# Side-chain swaps in a nanobody designed against NusB

The target was the transcription antitermination protein NusB from Candidatus Hepatoplasma crinochetorum, and the binder was a 118-residue nanobody.

Target sequence: MNAKFDYSDRKKMIYFFYKQFLLEQIEEKMIEDLHQNFSEYHFSEQEEKEVLKIINNFSELKLKIKKVLPSDWKWERINNLEKSILIYTAAEMIIFKQKKAIAIDNAIKYAKKYCDLKTYRLLNLILDKIEI

Starting design: QVQLVESGGGLVQAGGSLRLSCAASGSTGKAYKTGWYRQAPGKQRDFLAVILSDGRAYYADSVKGRFTISRDNAKNTAYLQMNSLKVEDTAVYYCAAGMSGRTYTVYWGQGTQVTVSS

Predicted structure:
């Protein structure tokens, strides 16, 4: 699997899924958007293949995240950016076999740069509990 | 450096056909994805069709059934066959291509005018 720690790659992936959550797209529509608007996302060919793998496993990834949410949290209360970070980071661990500690560290670095402080706490709590 | 050159535009009467070509030159890389777009004066650029390296194609609803995208991998060229042309198809037509590799490389052509007269 890809061993890169390039924040620009993560930013592009998170942006793509953020848009899909914002527009409430089902998986088929995510694939259509990926292909129709490919000039918007700036994915390399390899990055596009990775995005397609995530889309093809989207329901499984979502289920694994929902399974470990704190009892006072529901998926619907998680904002779209947080959902995007969770989906992509879960994919890194489950699909792309990145070491859990590295995937979480990268997600937290992203959150510290682009999100508020509560996002960091939520991400750490949830991501640490995900079963591979 | 990759350059994309559109060709095949021109003046055509409504009901007629045109075939546009998008040739990639100056590169050793192959296009893994090529899309066609158009822009009429005062309007935003619209998606028309995209073809993947494995031959799968996706179309905008407005042109589905009238336009066909295809590719010739040996020539690194994509085509847009446009049938049953309407006055509202009048626009500058652009191709865009993603090139093989791990680095992002999307290139745009300079455009070719298509004018459909009634």
């Amino acid at each position: 699997m890809n061993a890169k720690f390039d924040y620009s790659d993560r930013k592009k992936m998170i942006y793509f899924f953020y848009k899909q959550f914002l527009l409430e797209q089902i998986e088929e529509k995510m694939i259509e958007d990926l292909h129709q608007n490919f000039s918007e996302y700036h994915f390399s060919e390899q990055e596009e293949k990775e995005v397609l793998k995530i889309i093809n496993n989207f329901s499984e990834l979502k289920l694994k995240i929902k399974k470990v949410l704190p009892s006072d949290w529901k998926w619907e209360r998680i904002n779209n950016l947080e959902k995007s970070i969770l989906i992509y980071t879960a994919a890194e661990m489950i699909i792309f076999k990145q070491k859990k500690a590295i995937a979480i560290d990268n997600a937290i670095k992203y959150a510290k740069k682009y999100c508020d402080l509560k996002t960091y706490r939520l991400l750490n709590l949830i991501l640490d509990k995900i079963e591979i | 450096q990759v350059q994309l050159v559109e060709s095949g535009g021109g003046l055509v009467q409504a009901g007629g056909s045109l075939r546009l070509s998008c040739a990639a030159s100056g590169s050793t890389g192959k296009a893994y994805k090529t899309g066609w777009y158009r822009q009429a004066p005062g309007k935003q650029r619209d998606f028309l069709a995209v073809i993947l390296s494995d031959g799968r194609a996706y179309y905008a609803d407005s042109v589905k059934g009238r336009f066909t995208i295809s590719r010739d991998n040996a020539k690194n060229t994509a085509y847009l066959q446009m049938n049953s042309l309407k006055v509202e198809d009048t626009a500058v037509y652009y191709c865009a291509a993603g090139m093989s590799g791990r680095t992002y490389t999307v290139y745009w052509g300079q455009g070719t005018q298509v004018t459909v007269s009634s």

Residues are numbered sequentially along each chain, not by an antibody scheme. All structures and binding effects were computed rather than measured.

The starting design sat across a target loop running from Asn37 to Ser44 and the helices on either side. In the binder's CDR1, Lys33 lay against target Phe38 and formed a salt bridge with target Glu48. CDR2 covered target His35, while framework residues Tyr37 and Phe47 met target Gln36. CDR3 followed the target loop to Glu45.

## The binder's loops around target Phe38

The first design swapped valine 50 to isoleucine, tyrosine 58 to serine, glycine 98 to histidine and serine 100 to glycine. Against the target, these made for a better predicted binder.

Binder His98 packed against target Phe38 and Ser44 and hydrogen-bonded to the backbone of Phe43, where glycine had only grazed Phe38. Ile50 kept valine's contacts with target His35 and Phe38. Ser58 gave up tyrosine's packing on target Glu32 and His35, and Gly100 lost serine's hydrogen bond to target Glu45. A ring that can also hydrogen-bond plausibly suited position 98, though its contribution was not isolated. All four swaps were carried forward as the best design so far.

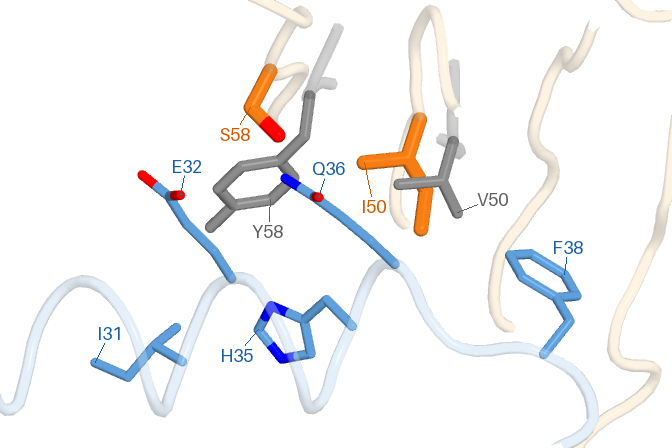
Valine 50 to isoleucine and tyrosine 58 to serine near target Glu32, His35, Gln36 and Phe38, with old side chains gray, new ones orange and target residues blue. Throughout, dashed lines are the polar contacts of just the one model drawn; the text counts only contacts that most of the models share.

Next came tyrosine 32 to tryptophan, leucine 52 to glutamine, alanine 97 to glycine and valine 106 to glutamate. Predicted binding dropped sharply from the best design so far.

Binder Trp32 still lay against target Glu45 and Glu48 but lacked tyrosine's hydrogen bond to Glu48. Gln52 and Gly97 lost light contacts with the target, while Glu106 gained a hydrogen bond to target Ser39. The pose shifted, and binder Lys33 lost its hold on target Phe38 and the His35 backbone. The swaps were discarded.

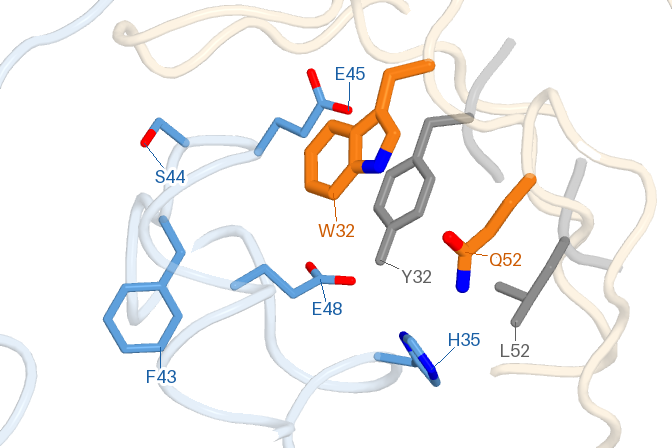
Tyrosine 32 to tryptophan and leucine 52 to glutamine, with target His35, Glu45 and Glu48.

Taken on its own, threonine 103 to serine appeared to disfavor binding in the prediction. Both side chains only brushed target Ser44 and Glu45. Farther away, binder Tyr37 and Ala96 stopped packing on target Phe38, although other contacts formed. Threonine's branched side chain may have helped shape CDR3, but the local contacts did not explain the result. Threonine stayed.

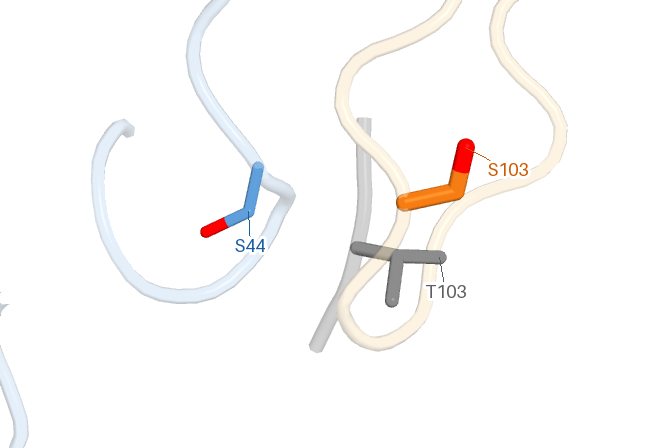
Threonine 103 to serine beside target Ser44.

With threonine 34 to arginine, the binder was predicted to bind far less readily. Threonine had only skimmed target Phe38. Arginine found no lasting partner on the target, and the nanobody took a different pose. A long, charged side chain perhaps could not be accommodated next to binder Lys33, and it was not kept.

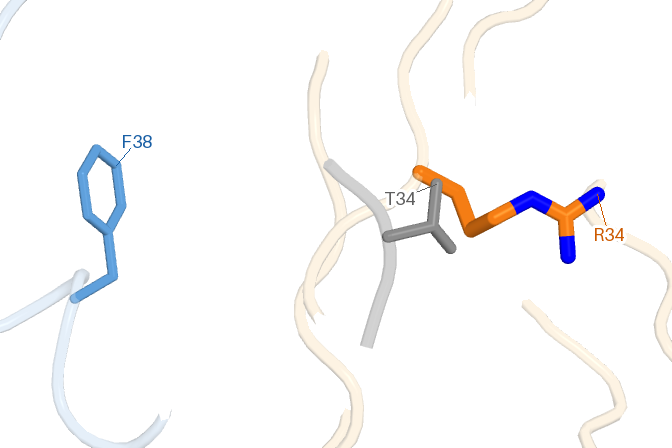
Threonine 34 to arginine near target Phe38.

## CDR1, CDR3 and the target's glutamates

Swapping lysine 33 to tyrosine, threonine 103 to tyrosine, tyrosine 104 to lysine and valine 106 to isoleucine made for a much worse predicted binder.

The variant could not be placed reliably on the target, so only the old contacts could be read. Binder Lys33 had hydrogen-bonded to the backbone of target Leu34 and His35 while pairing with Glu48, and tyrosine could not supply that charge. Binder Tyr104 had rested its ring on target His42 and Phe43. Either loss might have mattered, and the set was dropped.

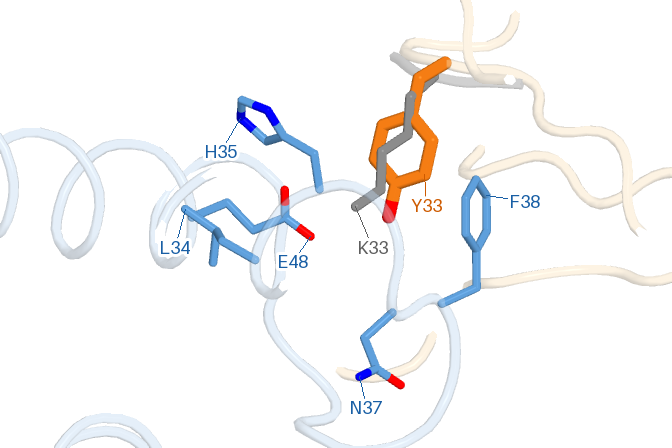
Lysine 33 to tyrosine, laid onto the earlier design's pose, with target Leu34, His35, Phe38 and Glu48.

Given tyrosine 32 to arginine, lysine 33 to histidine, glycine 100 to proline and threonine 103 to arginine, computed binding fell steeply. No dependable pose emerged, despite the arginines placed near an acidic patch of the target. Histidine is shorter than lysine and mostly neutral, so it was unlikely to preserve the salt bridge to target Glu48, and proline may have constrained CDR3. None was retained.

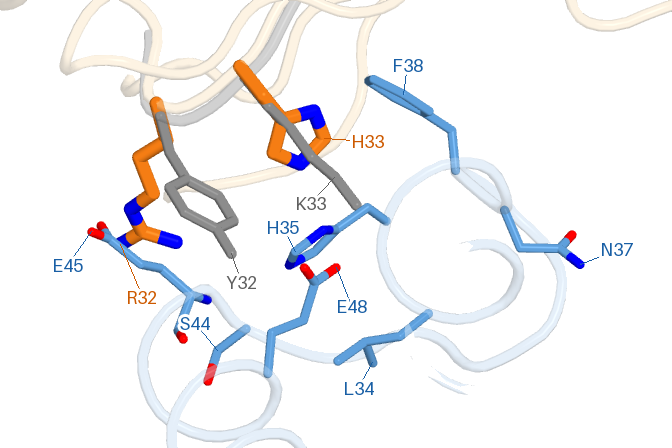
Lysine 33 to histidine and tyrosine 32 to arginine, laid onto the earlier design's pose, with target His35, Phe38, Glu45 and Glu48.

Taken together, tyrosine 32 to lysine, isoleucine 50 to arginine, glycine 101 to tyrosine and arginine 102 to tyrosine appeared to disfavor predicted binding strongly. The pose was again uncertain. Binder Gly101 had made backbone hydrogen bonds with target Glu45 and Gln46, a close approach that a bulky ring might obstruct. Arg50 also put a charge where isoleucine had packed on target His35 and Phe38. The best design so far stood.

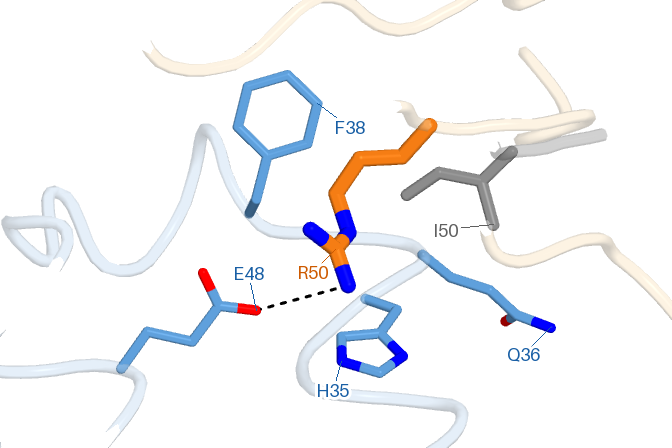
Isoleucine 50 to arginine, with target His35, Gln36, Phe38 and Glu48.

Carrying tyrosine 32 to aspartate, leucine 52 to arginine, glycine 101 to lysine and tyrosine 104 to phenylalanine, the nanobody was expected to bind much less readily. It had no trustworthy placement. Binder Asp32 could have been repelled by target Glu45 and Glu48, and Phe104 lacked the hydroxyl for tyrosine's hydrogen bond to the target Phe38 backbone. These effects could not be separated, and all four swaps were set aside.

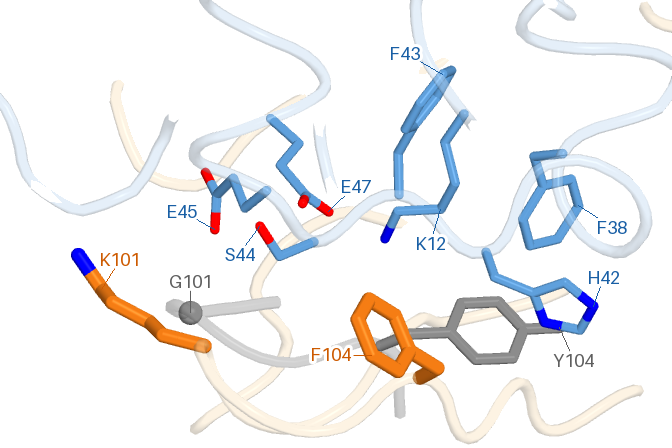
Tyrosine 104 to phenylalanine and glycine 101 to lysine, with target Phe38, His42, Phe43 and Glu45.

## The target loop and its flanking helices

Tyrosine 104 to isoleucine made for a worse binder in the model. Isoleucine packed on target His42 and Ser44, but the contact with Phe43 and the hydrogen bond to the Phe38 backbone were gone. Binder Gly101 also lost its backbone bond to target Gln46. The site seemed to need tyrosine's reach and polar tip, so tyrosine remained.

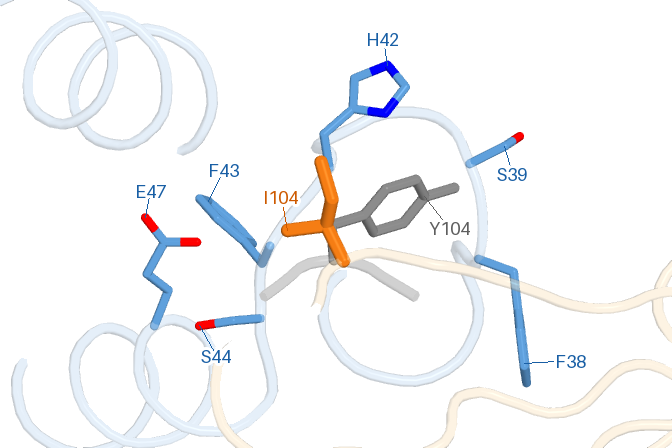
Tyrosine 104 to isoleucine, with target Phe38, His42, Phe43 and Ser44.

After tyrosine 32 to asparagine, lysine 33 to arginine, threonine 103 to valine and tyrosine 104 to phenylalanine, predicted binding dropped a long way. The complex was too uncertain to show new contacts. Binder Arg33 kept the positive charge, but its broad, flat end may not have fitted the target backbone as lysine's amine had. Both tyrosine hydroxyls were also missing, so no single cause could be assigned. The design was abandoned.

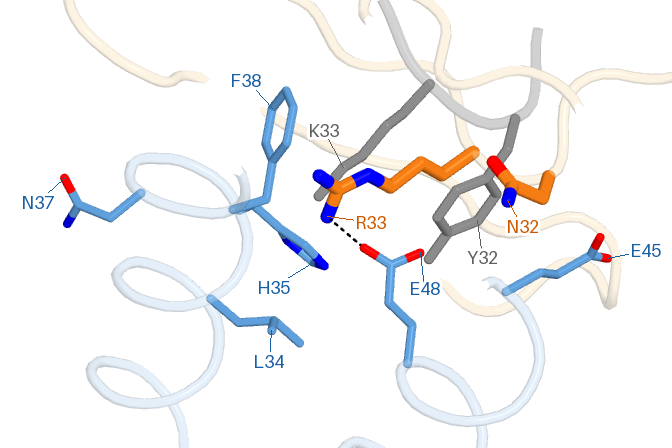
Lysine 33 to arginine and tyrosine 32 to asparagine, with target Leu34, His35, Phe38, Glu45 and Glu48.

As a group, glycine 35 to lysine, serine 58 to tyrosine, glycine 101 to tyrosine and tyrosine 104 to serine appeared to weigh heavily against predicted binding. No convincing pose was found. Large side chains replaced binder glycines lying near target Phe38 and Glu45, which may have crowded the interface, while Ser104 removed the ring that had covered target His42 and Phe43. Nothing was carried forward.

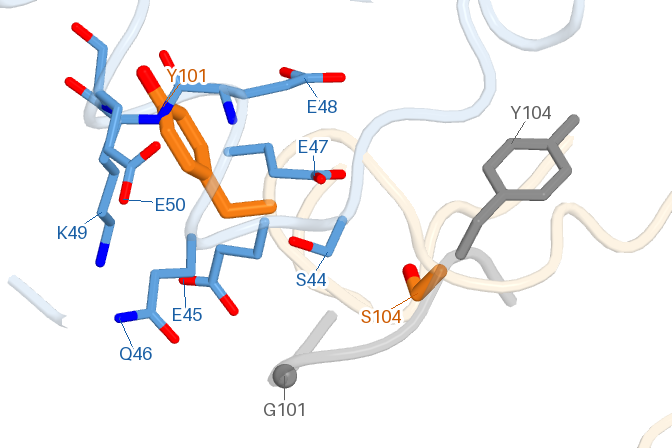
Glycine 101 to tyrosine and tyrosine 104 to serine, laid onto the earlier design's pose, with target Ser44, Glu45, Gln46 and Glu48.

With lysine 33 to glutamate, glycine 35 to alanine, isoleucine 50 to leucine and glycine 100 to glutamine, the binder was modelled to bind far less readily. Its position on the target was unresolved. Binder Glu33 reversed the charge facing target Glu48, making repulsion a plausible cause, though the other swaps could have contributed. These too were discarded.

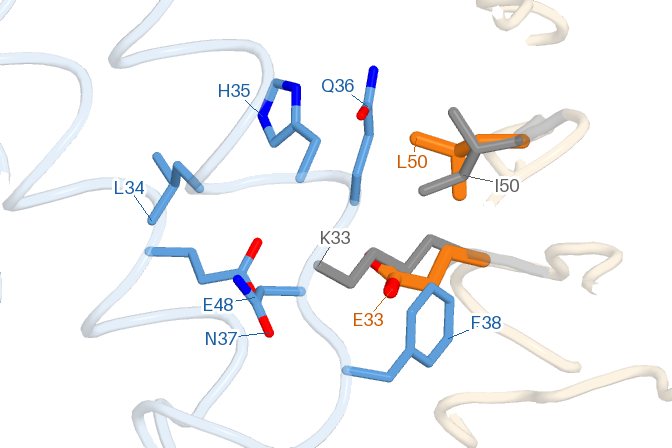
Lysine 33 to glutamate and isoleucine 50 to leucine, laid onto the earlier design's pose, with target His35, Gln36, Phe38 and Glu48.

Threonine 103 to valine left predicted binding about unchanged. Valine only grazed target Ser44, much as threonine had. Alongside the serine result, this suggested that the branched shape shared by threonine and valine mattered more than the hydroxyl. With nothing gained, threonine stayed.

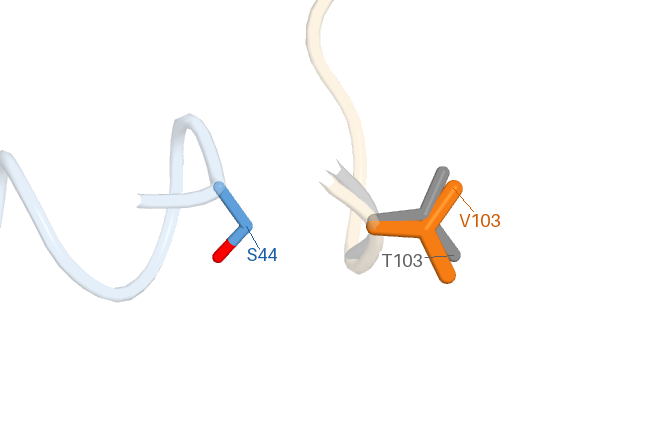
Threonine 103 to valine beside target Ser44.

## CDR2 and the surface from target His35 to Phe43

Given isoleucine 50 to valine, a return to the starting residue, predicted binding rose. Isoleucine had packed on target His35 and Phe38, whereas valine packed on Gln36 and Phe38. Binder Lys33 gained a hydrogen bond to the backbone of target Asn37, so the smaller side chain may have let the surfaces settle more snugly. This also suggested that the first design's gain had come from among its other swaps. The valine version became the best design so far.

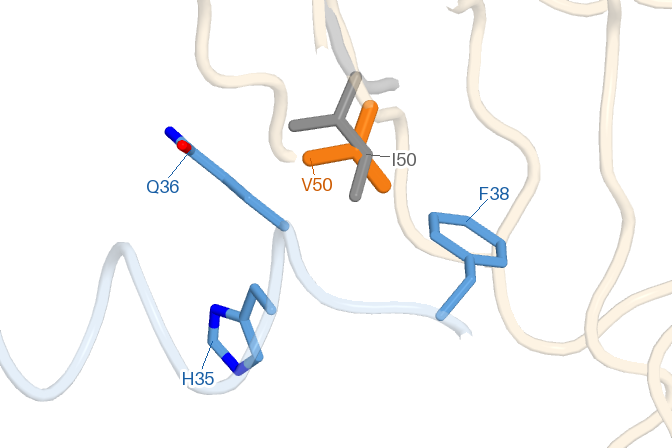
Isoleucine 50 to valine, with target His35, Gln36 and Phe38.

Taken together, tyrosine 32 to phenylalanine, leucine 52 to asparagine, serine 58 to leucine and alanine 97 to threonine appeared to disfavor computed binding.

Binder Phe32 kept the packing on target Glu45 and Glu48 but lost the hydrogen bond to Glu48. Asn52 only brushed target His35, where leucine had packed. Leu58 traded serine's hydrogen bond to target Gln36 for contact with Glu32, and Val50 lost Gln36 too. Thr97, like alanine, hardly met the target. Several small losses may have added up, and the swaps were not kept.

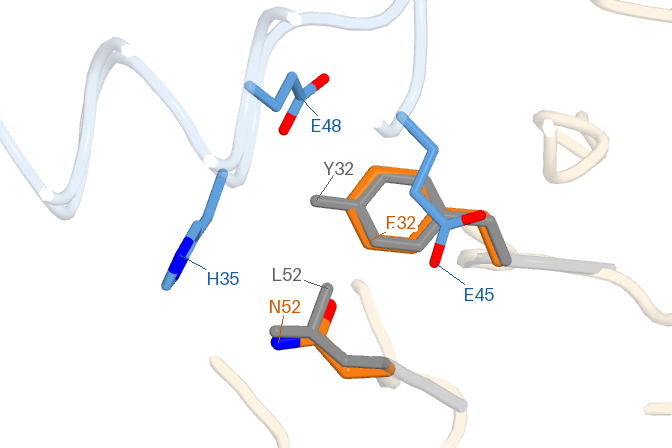
Tyrosine 32 to phenylalanine and leucine 52 to asparagine, with target His35, Glu45 and Glu48.

With tyrosine 104 to leucine, the binder was predicted to bind less readily. Leucine kept the packing on target His42 but neither reached Phe43 nor bonded to the Phe38 backbone. As with isoleucine, hydrophobic bulk alone seemed unable to replace tyrosine, which stayed.

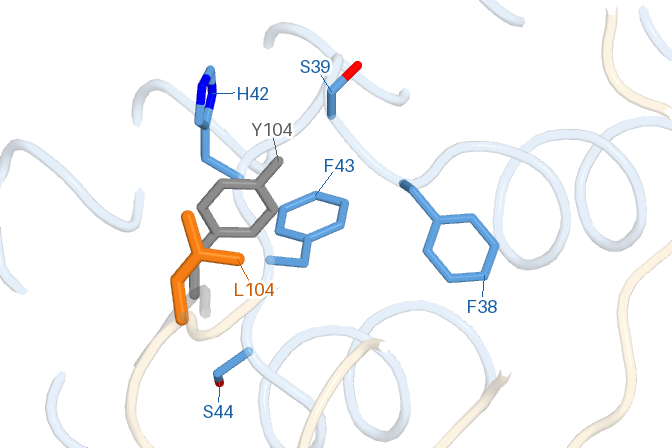
Tyrosine 104 to leucine, with target Phe38, His42 and Phe43.

## What the target asks of a binder

The best design overall was the one made by returning position 50 to valine. It differed from the start by tyrosine 58 to serine, glycine 98 to histidine and serine 100 to glycine. It was predicted to bind far better than the start, with a confidently modelled interface.

Final design: QVQLVESGGGLVQAGGSLRLSCAASGSTGKAYKTGWYRQAPGKQRDFLAVILSDGRASYADSVKGRFTISRDNAKNTAYLQMNSLKVEDTAVYYCAAHMGGRTYTVYWGQGTQVTVSS

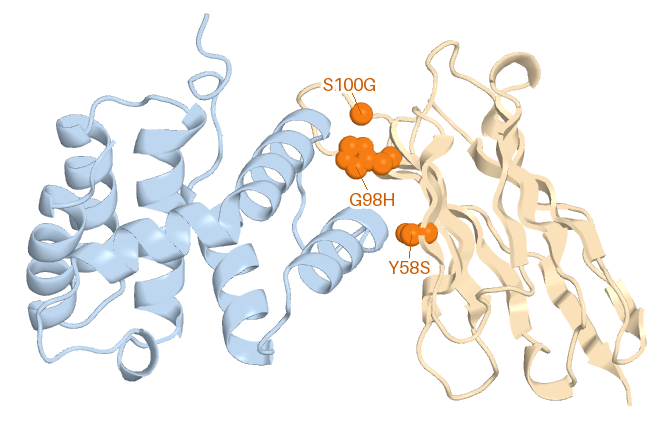
The whole final complex, with the target pale blue, the binder pale orange and side chains that differ from the start as orange spheres.

The predictions favored surrounding target Phe38, here with binder Lys33, Tyr37, Val50, Ala96, His98 and Val106, while hydrogen-bonding to the target backbone nearby. Single swaps supported tyrosine over aliphatic residues at binder position 104, valine over isoleucine at 50, and a small branched residue at 103.

Evidence from combined swaps was less direct. It pointed to binder Lys33 and Tyr32 for target Glu48, Leu52 for target His35, Ser58 for target Gln36, and His98 for the target Phe43 backbone. Glycine appeared to suit binder position 101, where the backbone bonded to target Glu45 and Gln46.

The predictions argued against arginine at binder position 34. More tentatively, they discouraged acidic residues facing the target's glutamates, bulk in place of binder Gly35 or Gly101, and added positive charge at the expense of the contacts made by Tyr32, Lys33 and Tyr104.